The starting design is a 69-residue minibinder that lays two helices against a tyrosine specific protein phosphatases domain-containing protein from an Acidobacteriota bacterium. All structures and binding outcomes here are computer predictions, not measurements.

Target sequence: MHAIARSLKRAVKGRDRVDTHMGEPEIKIEVASRPEAADILSSPTRCAEVTCLVSIGDLHDQLPAGYDNVPRKLRLLVADVMTEEGATQEDVQQIIRLAESLRLNTGKVLIHCEAGVSRSPAAALIMYACWLGPGHEREAMARVLMQRPVAVPNRRMVALADRLLALRGRLLEVLG

Starting binder sequence: QIERRLYEFLKAYMRLLRQLRRTARRMREARRRGRHHHHHRHRHYRRRIEDIMHYLRALAARMRRMLRQ

Predicted structure:
Amino acid sequence: MHAIARSLKRAVKGRDRVDTHMGEPEIKIEVASRPEAADILSSPTRCAEVTCLVSIGDLHDQLPAGYDNVPRKLRLLVADVMTEEGATQEDVQQIIRLAESLRLNTGKVLIHCEAGVSRSPAAALIMYACWLGPGHEREAMARVLMQRPVAVPNRRMVALADRLLALRGRLLEVLG
Amino acid sequence: QIERRLYEFLKAYMRLLRQLRRTARRMREARRRGRHHHHHRHRHYRRRIEDIMHYLRALAARMRRMLRQ
């Protein structure tokens, strides 16, 4: 059993090296609620570790206190009038582009939404999926849950990412 | 360790309950304003409430599983 698993891992790694080349970046992900993000952003020591802030909310949600303390930001608005179906393809595309741009960075990506349960864990899952590459969707989900046990990733965001990354349903499947 | 994880789940749950209360209040306020598309807005807020309830149920189920271990 263990030897077979090691052999399969080795084969997949070889293919990933050919297909993706980059491997997993050193930058870390932290998923938070808005109040937790505010606590982090208001602490000079903790805020200094934040390379990039991904702030997710609707038109009625407040920005976290300390929002302006991080120069590199992505603010995603899920407008309630336009959101009968949830996130847009462009919202998810922005997350994917951000993940790719961060491959050589260090420090931390702080990703928050209001409760830190659905939208920000989905963004984290999408970023891990980008970095780990095809075939590692279950590992990506494990990373999210290890860091954020309360995570119930937003299915619409994940479905859009699955399509955009051509994962053929494999990313959606890890949500159960 | 389990106490810390349960505390994190309760915090997330309470935040969702607050969001639920705010959404219900906004639905009532939109109704009083008499906007042209108040039927459309009602369905919109109702769907958001249903989404929040879905997340609350999912958190509750995960907490129950955690407590069985």

On the binder's first helix, Phe9, Ala12 and Leu16 cover the target's Pro149, Val150, Ala115 and Val117, while Arg15 pairs with target Glu36. The second helix runs from the target's Asp80–Thr83 loop past Ser118 to the Pro149–Val152 loop. Each mutant is compared with the template, the best design so far, which is initially this one.

Q19L+R62N replaces binder Gln19, which grazes target Arg119, and Arg62, which hydrogen-bonds to the backbone of target Pro149 and Ala151. Computed binding goes down, and the mutant has no reliable placement. Asparagine may be too short to reach that backbone, though either swap could be responsible.

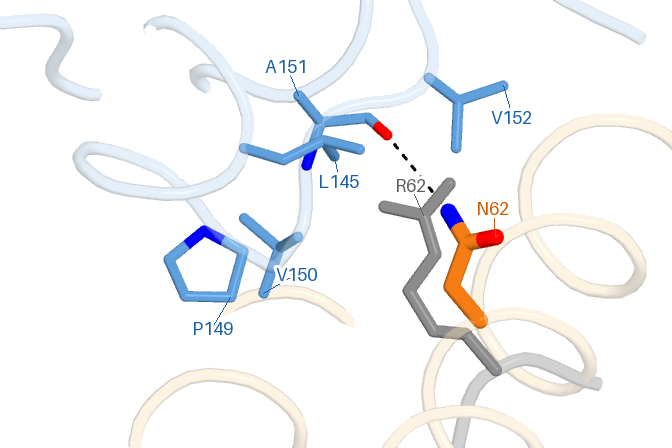
R62N is shown with the old side chain in gray, the new one in orange and target residues, including Pro149 and Ala151, in blue. Only one of the repeated predictions is pictured each time, with dashes for its possible hydrogen bonds; the description keeps to bonds found in a majority of the models.

F9M+R26E alters the first helix, where Phe9 rests on target Pro149 and Val150, and Arg26 on target His60. The mutant underperforms in silico. Its position is uncertain, and the cost of losing the aromatic ring cannot be separated from that of reversing the charge.

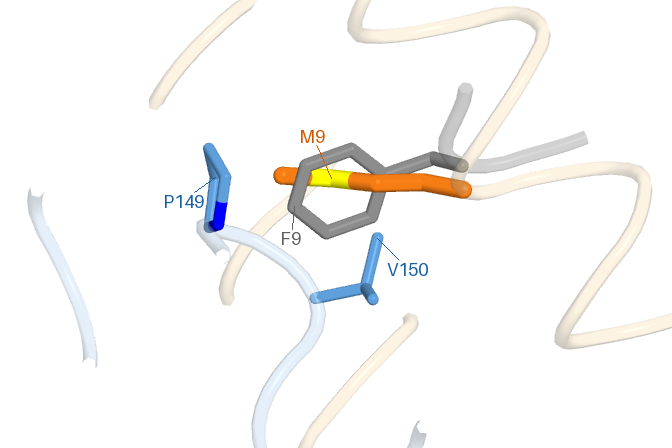
F9M is shown beside target Pro149 and Val150.

E8Y removes a binder carboxylate that lies near the similarly charged target Glu36. The result is a predicted loss, with no dependable bound arrangement. Relieving repulsion would ordinarily help, so the contacts do not explain this outcome.

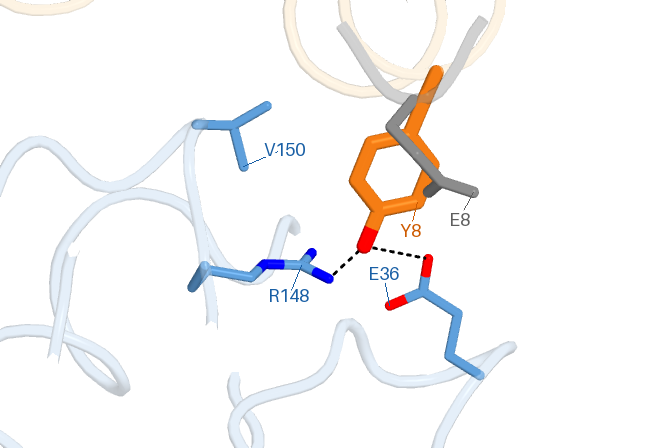
E8Y is shown with target Glu36, Arg148 and Val150.

A12M enlarges a small binder residue that sits against target Val150. The swap is predicted to impair binding. The complex becomes poorly defined, perhaps because methionine needs more room than the closely seated helix allows.

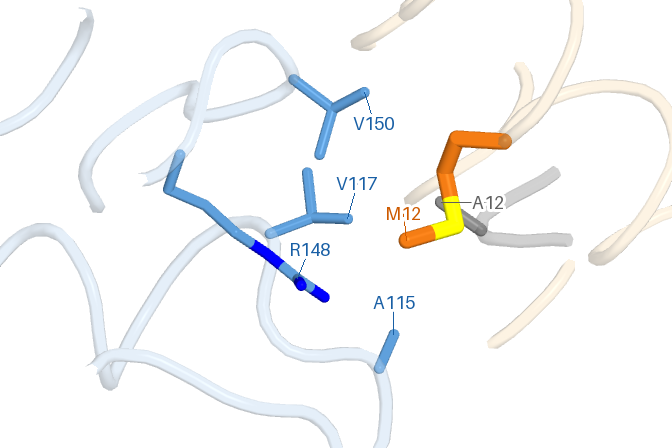
A12M is shown among target Ala115, Val117, Arg148 and Val150.

Y55Q replaces a second-helix tyrosine that leans on target Ser118 and hydrogen-bonds to it. Computed binding goes up sharply, and this mutant becomes the template. Gln55 hydrogen-bonds to target Asp80 and fits against Val117 and Val152, suggesting that a slimmer, neutral amide suits this partly polar site better than a bulky ring.

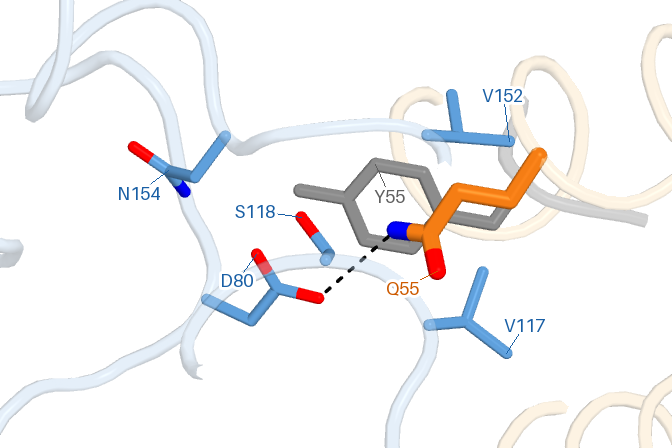
Y55Q is shown with target Asp80, Val117, Ser118 and Val152.

R5W changes an arginine near the binder's N-terminus that touches target Pro149. The mutant underperforms in silico. Tryptophan keeps that contact, binder Lys11 gains a salt bridge to target Glu36, and binder Arg15 meets target Pro35, while binder Arg48 loses its bridge to target Asp58. These mixed changes offer no clear cause.

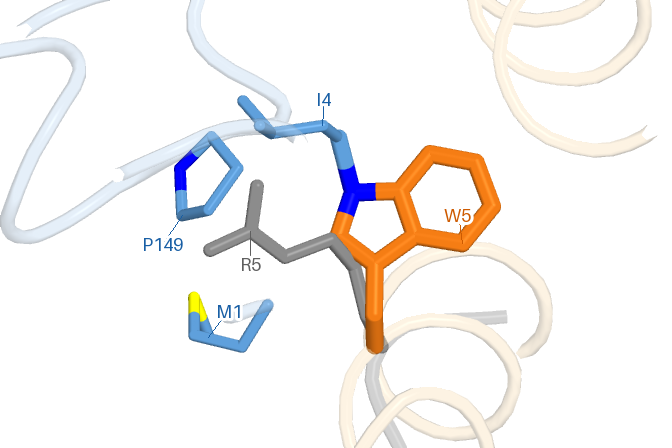
R5W is shown near target Met1, Ile4 and Pro149.

R48H replaces the binder arginine that pairs with target Asp58 and lies against Val81. Computed binding is essentially unchanged, so the template stays. Histidine settles against target Asp80 and Val81, which suggests that the salt bridge is dispensable or that the new packing offsets it.

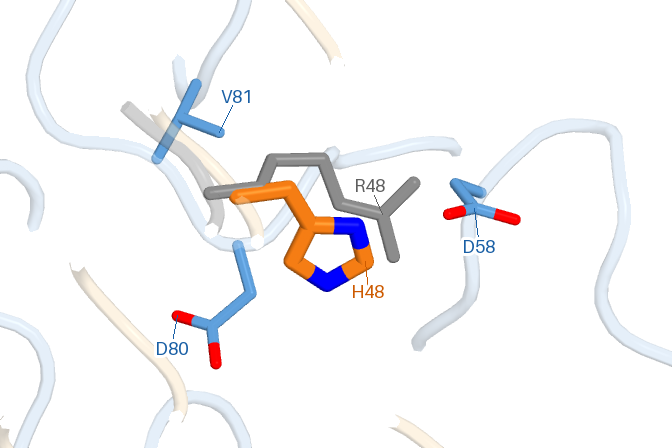
R48H is shown with target Asp58, Asp80 and Val81.

R47F+R48A removes that same arginine along with its neighbor Arg47, which contacts target Thr83. The pair gives a predicted gain, and both swaps enter the template. Phe47 stays on Thr83, Ala48 only brushes target Asp80 and Val81, and binder His44 now meets Val81. Trading two long, charged side chains for nonpolar ones may seat the helix better on this loop, although neither swap can be credited alone.

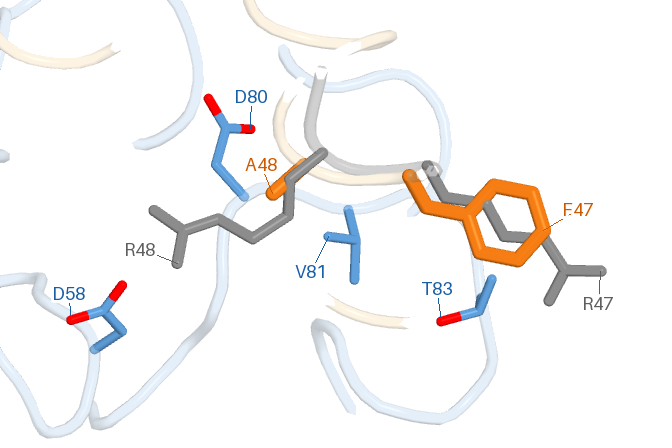
R47F+R48A is shown with target Asp58, Asp80, Val81 and Thr83.

R62H exchanges the binder arginine that bonds to the backbone of target Pro149 and Ala151. Computed binding goes down steeply, and the binder cannot be placed with confidence. Histidine probably lacks the reach and the spread of hydrogen-bond donors that arginine offers to backbone carbonyls.

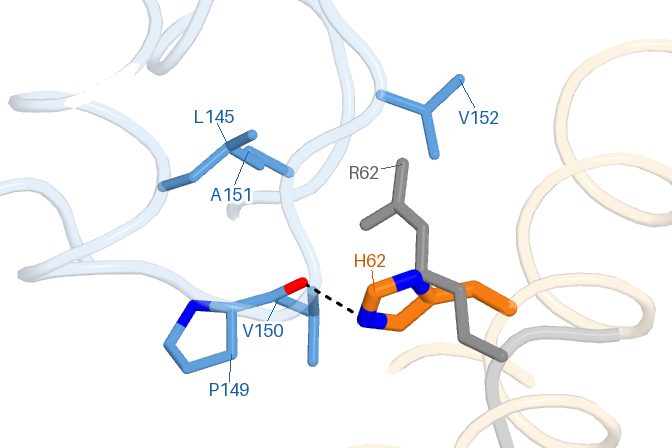
R62H is shown beside target Leu145 and the Pro149–Val152 loop.

R62I puts a branched hydrocarbon in place of the same backbone-binding arginine. The predicted loss is large. Ile62 makes no consistent contact with the target, as might be expected of a shorter side chain that cannot donate hydrogen bonds.

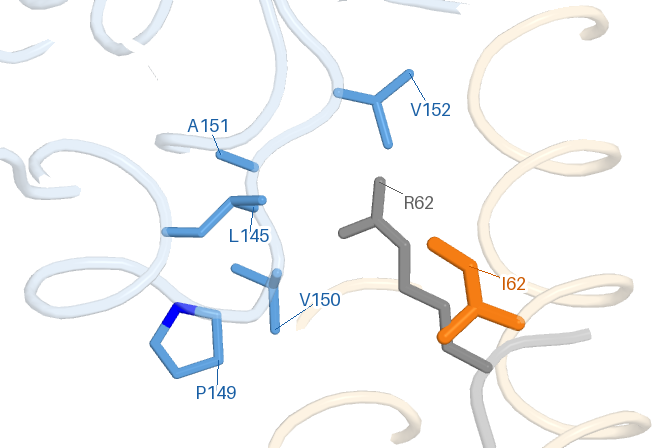
R62I is shown with target Pro149, Val150, Ala151 and Val152.

F47I replaces the binder ring that rests on target Thr83. The swap is predicted to impair binding. Isoleucine touches both Thr83 and Val81 of the target, but binder His44 loses its contact with Val81. The flat ring may fit this loop better than a branched side chain does, so hydrophobicity alone seems insufficient.

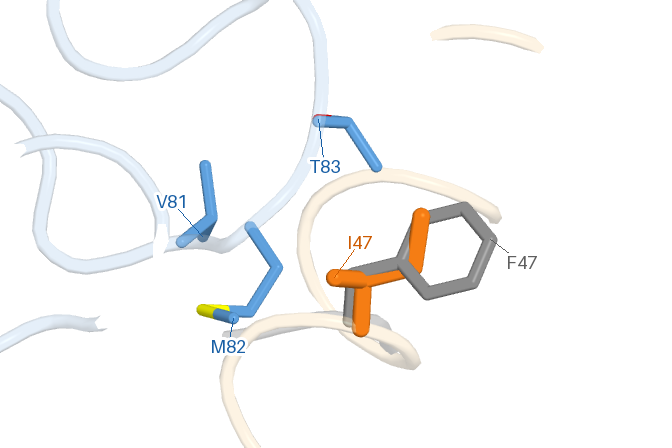
F47I is shown against target Val81, Met82 and Thr83.

H40N+R62V changes binder His40, which touches and hydrogen-bonds to target Glu85, and Arg62, the partner of the target's Pro149 and Ala151 backbone. The mutant underperforms badly in silico and finds no convincing docked position. The other swaps at position 62 make the missing arginine the likely cause, though H40N may contribute.

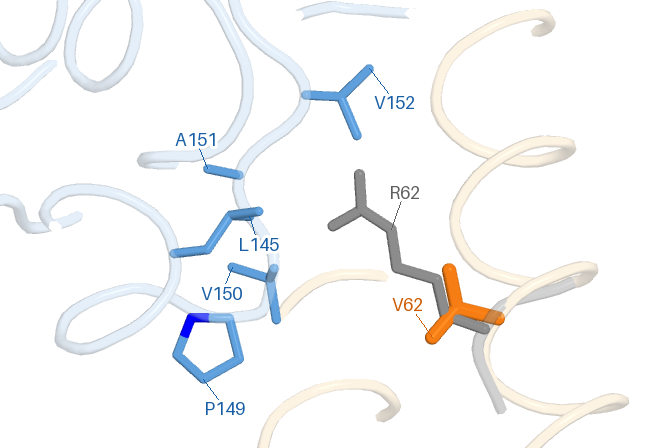
R62V is shown near target Leu145, Pro149 and Ala151.

A12G strips away the binder methyl group that meets target Val150. A large predicted loss follows, leaving the bound geometry unresolved. Glycine both removes packing and tends to loosen helices; taken with A12M, this suggests that the position needs a side chain, but a small one.

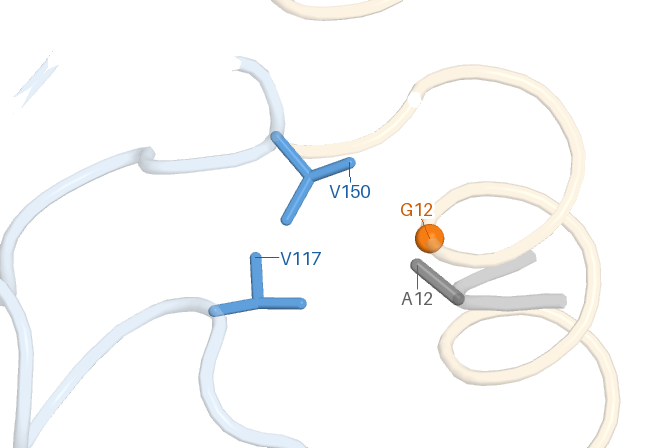
A12G is shown with target Val117 and Val150.

Q55K places a positive charge where binder Gln55 hydrogen-bonds to target Asp80 and nestles among Val117, Ser118 and Val152. Computed binding goes down markedly. Lysine forms a salt bridge with Asp80 but gives up Val117, and binder His44 parts from target Val81. The bridge probably fails to repay the lost packing and the cost of partly burying a charge.

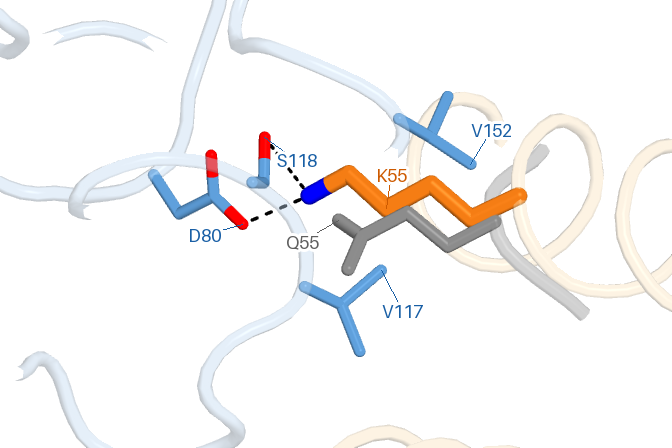
Q55K is shown among target Asp80, Val117, Ser118 and Val152.

D51N neutralizes a binder aspartate that hydrogen-bonds to the backbone of target Met82. The mutant outperforms the template in silico and takes its place. Asn51 lies against target Asp80 and bonds to both its side chain and its backbone, while binder Arg15 gains a hydrogen bond to target Ser33. The amide likely helps by presenting a donor to Asp80 where there was a like charge.

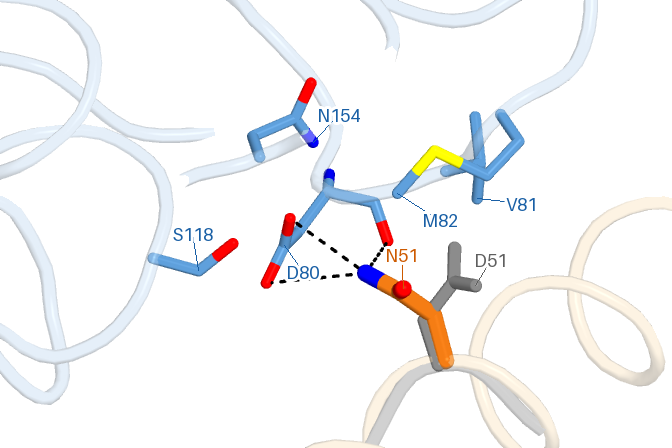
D51N is shown with target Asp80, Val81, Met82, Ser118 and Asn154.

H40R+A58H changes binder His40, now only skimming target Glu85, and Ala58, which sits on target Val152. Computed binding holds about level, and the swaps are not kept. Arg40 is similarly marginal at Glu85 and His58 still meets Val152, so the larger side chains appear to add little.

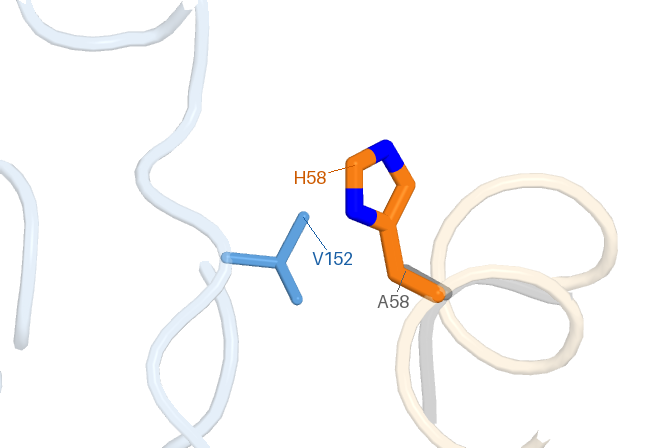
A58H is shown beside target Val152.

The best design overall carries R47F+R48A+D51N+Y55Q. It far outperforms the starting design in silico, and its interface is predicted with confidence.

Final binder sequence: QIERRLYEFLKAYMRLLRQLRRTARRMREARRRGRHHHHHRHRHYRFAIENIMHQLRALAARMRRMLRQ

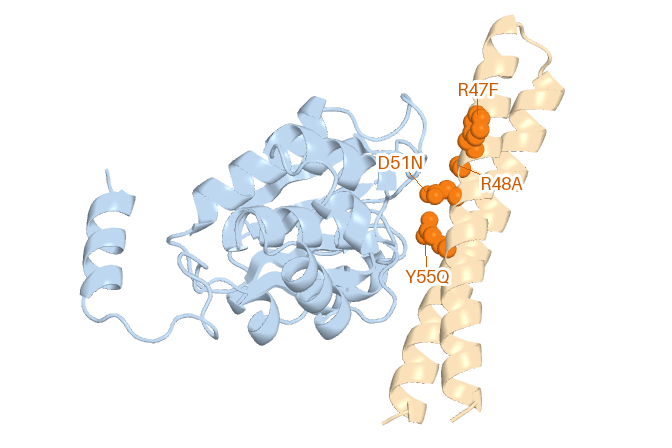
The whole final complex is shown with the target in pale blue, the binder in pale orange and the side chains that differ from the start as orange spheres.

The predictions favor a binder that grips the target's Asp80 loop and its Pro149–Val152 loop together. Near Asp80, they favor neutral amides at binder positions 51 and 55, which can donate hydrogen bonds without adding charge. Aspartate at 51 and tyrosine or lysine at 55 fare worse. Further along that loop, they favor binder Phe47 over isoleucine against target Thr83, in combination with Ala48, and a salt bridge to target Asp58 appears unnecessary.

At the other loop, the predictions favor keeping binder Arg62 for the backbone of target Pro149 and Ala151, and Ala12 for a close fit on Val150. Binder Phe9, Leu16 and Leu59 supply the surrounding nonpolar contact, and Arg15 pairs with target Glu36, although none of these is tested alone. The clearest things to avoid are a shorter or nonpolar side chain at binder position 62, glycine or added bulk at 12, and a positive charge at 55, even when it offers a salt bridge.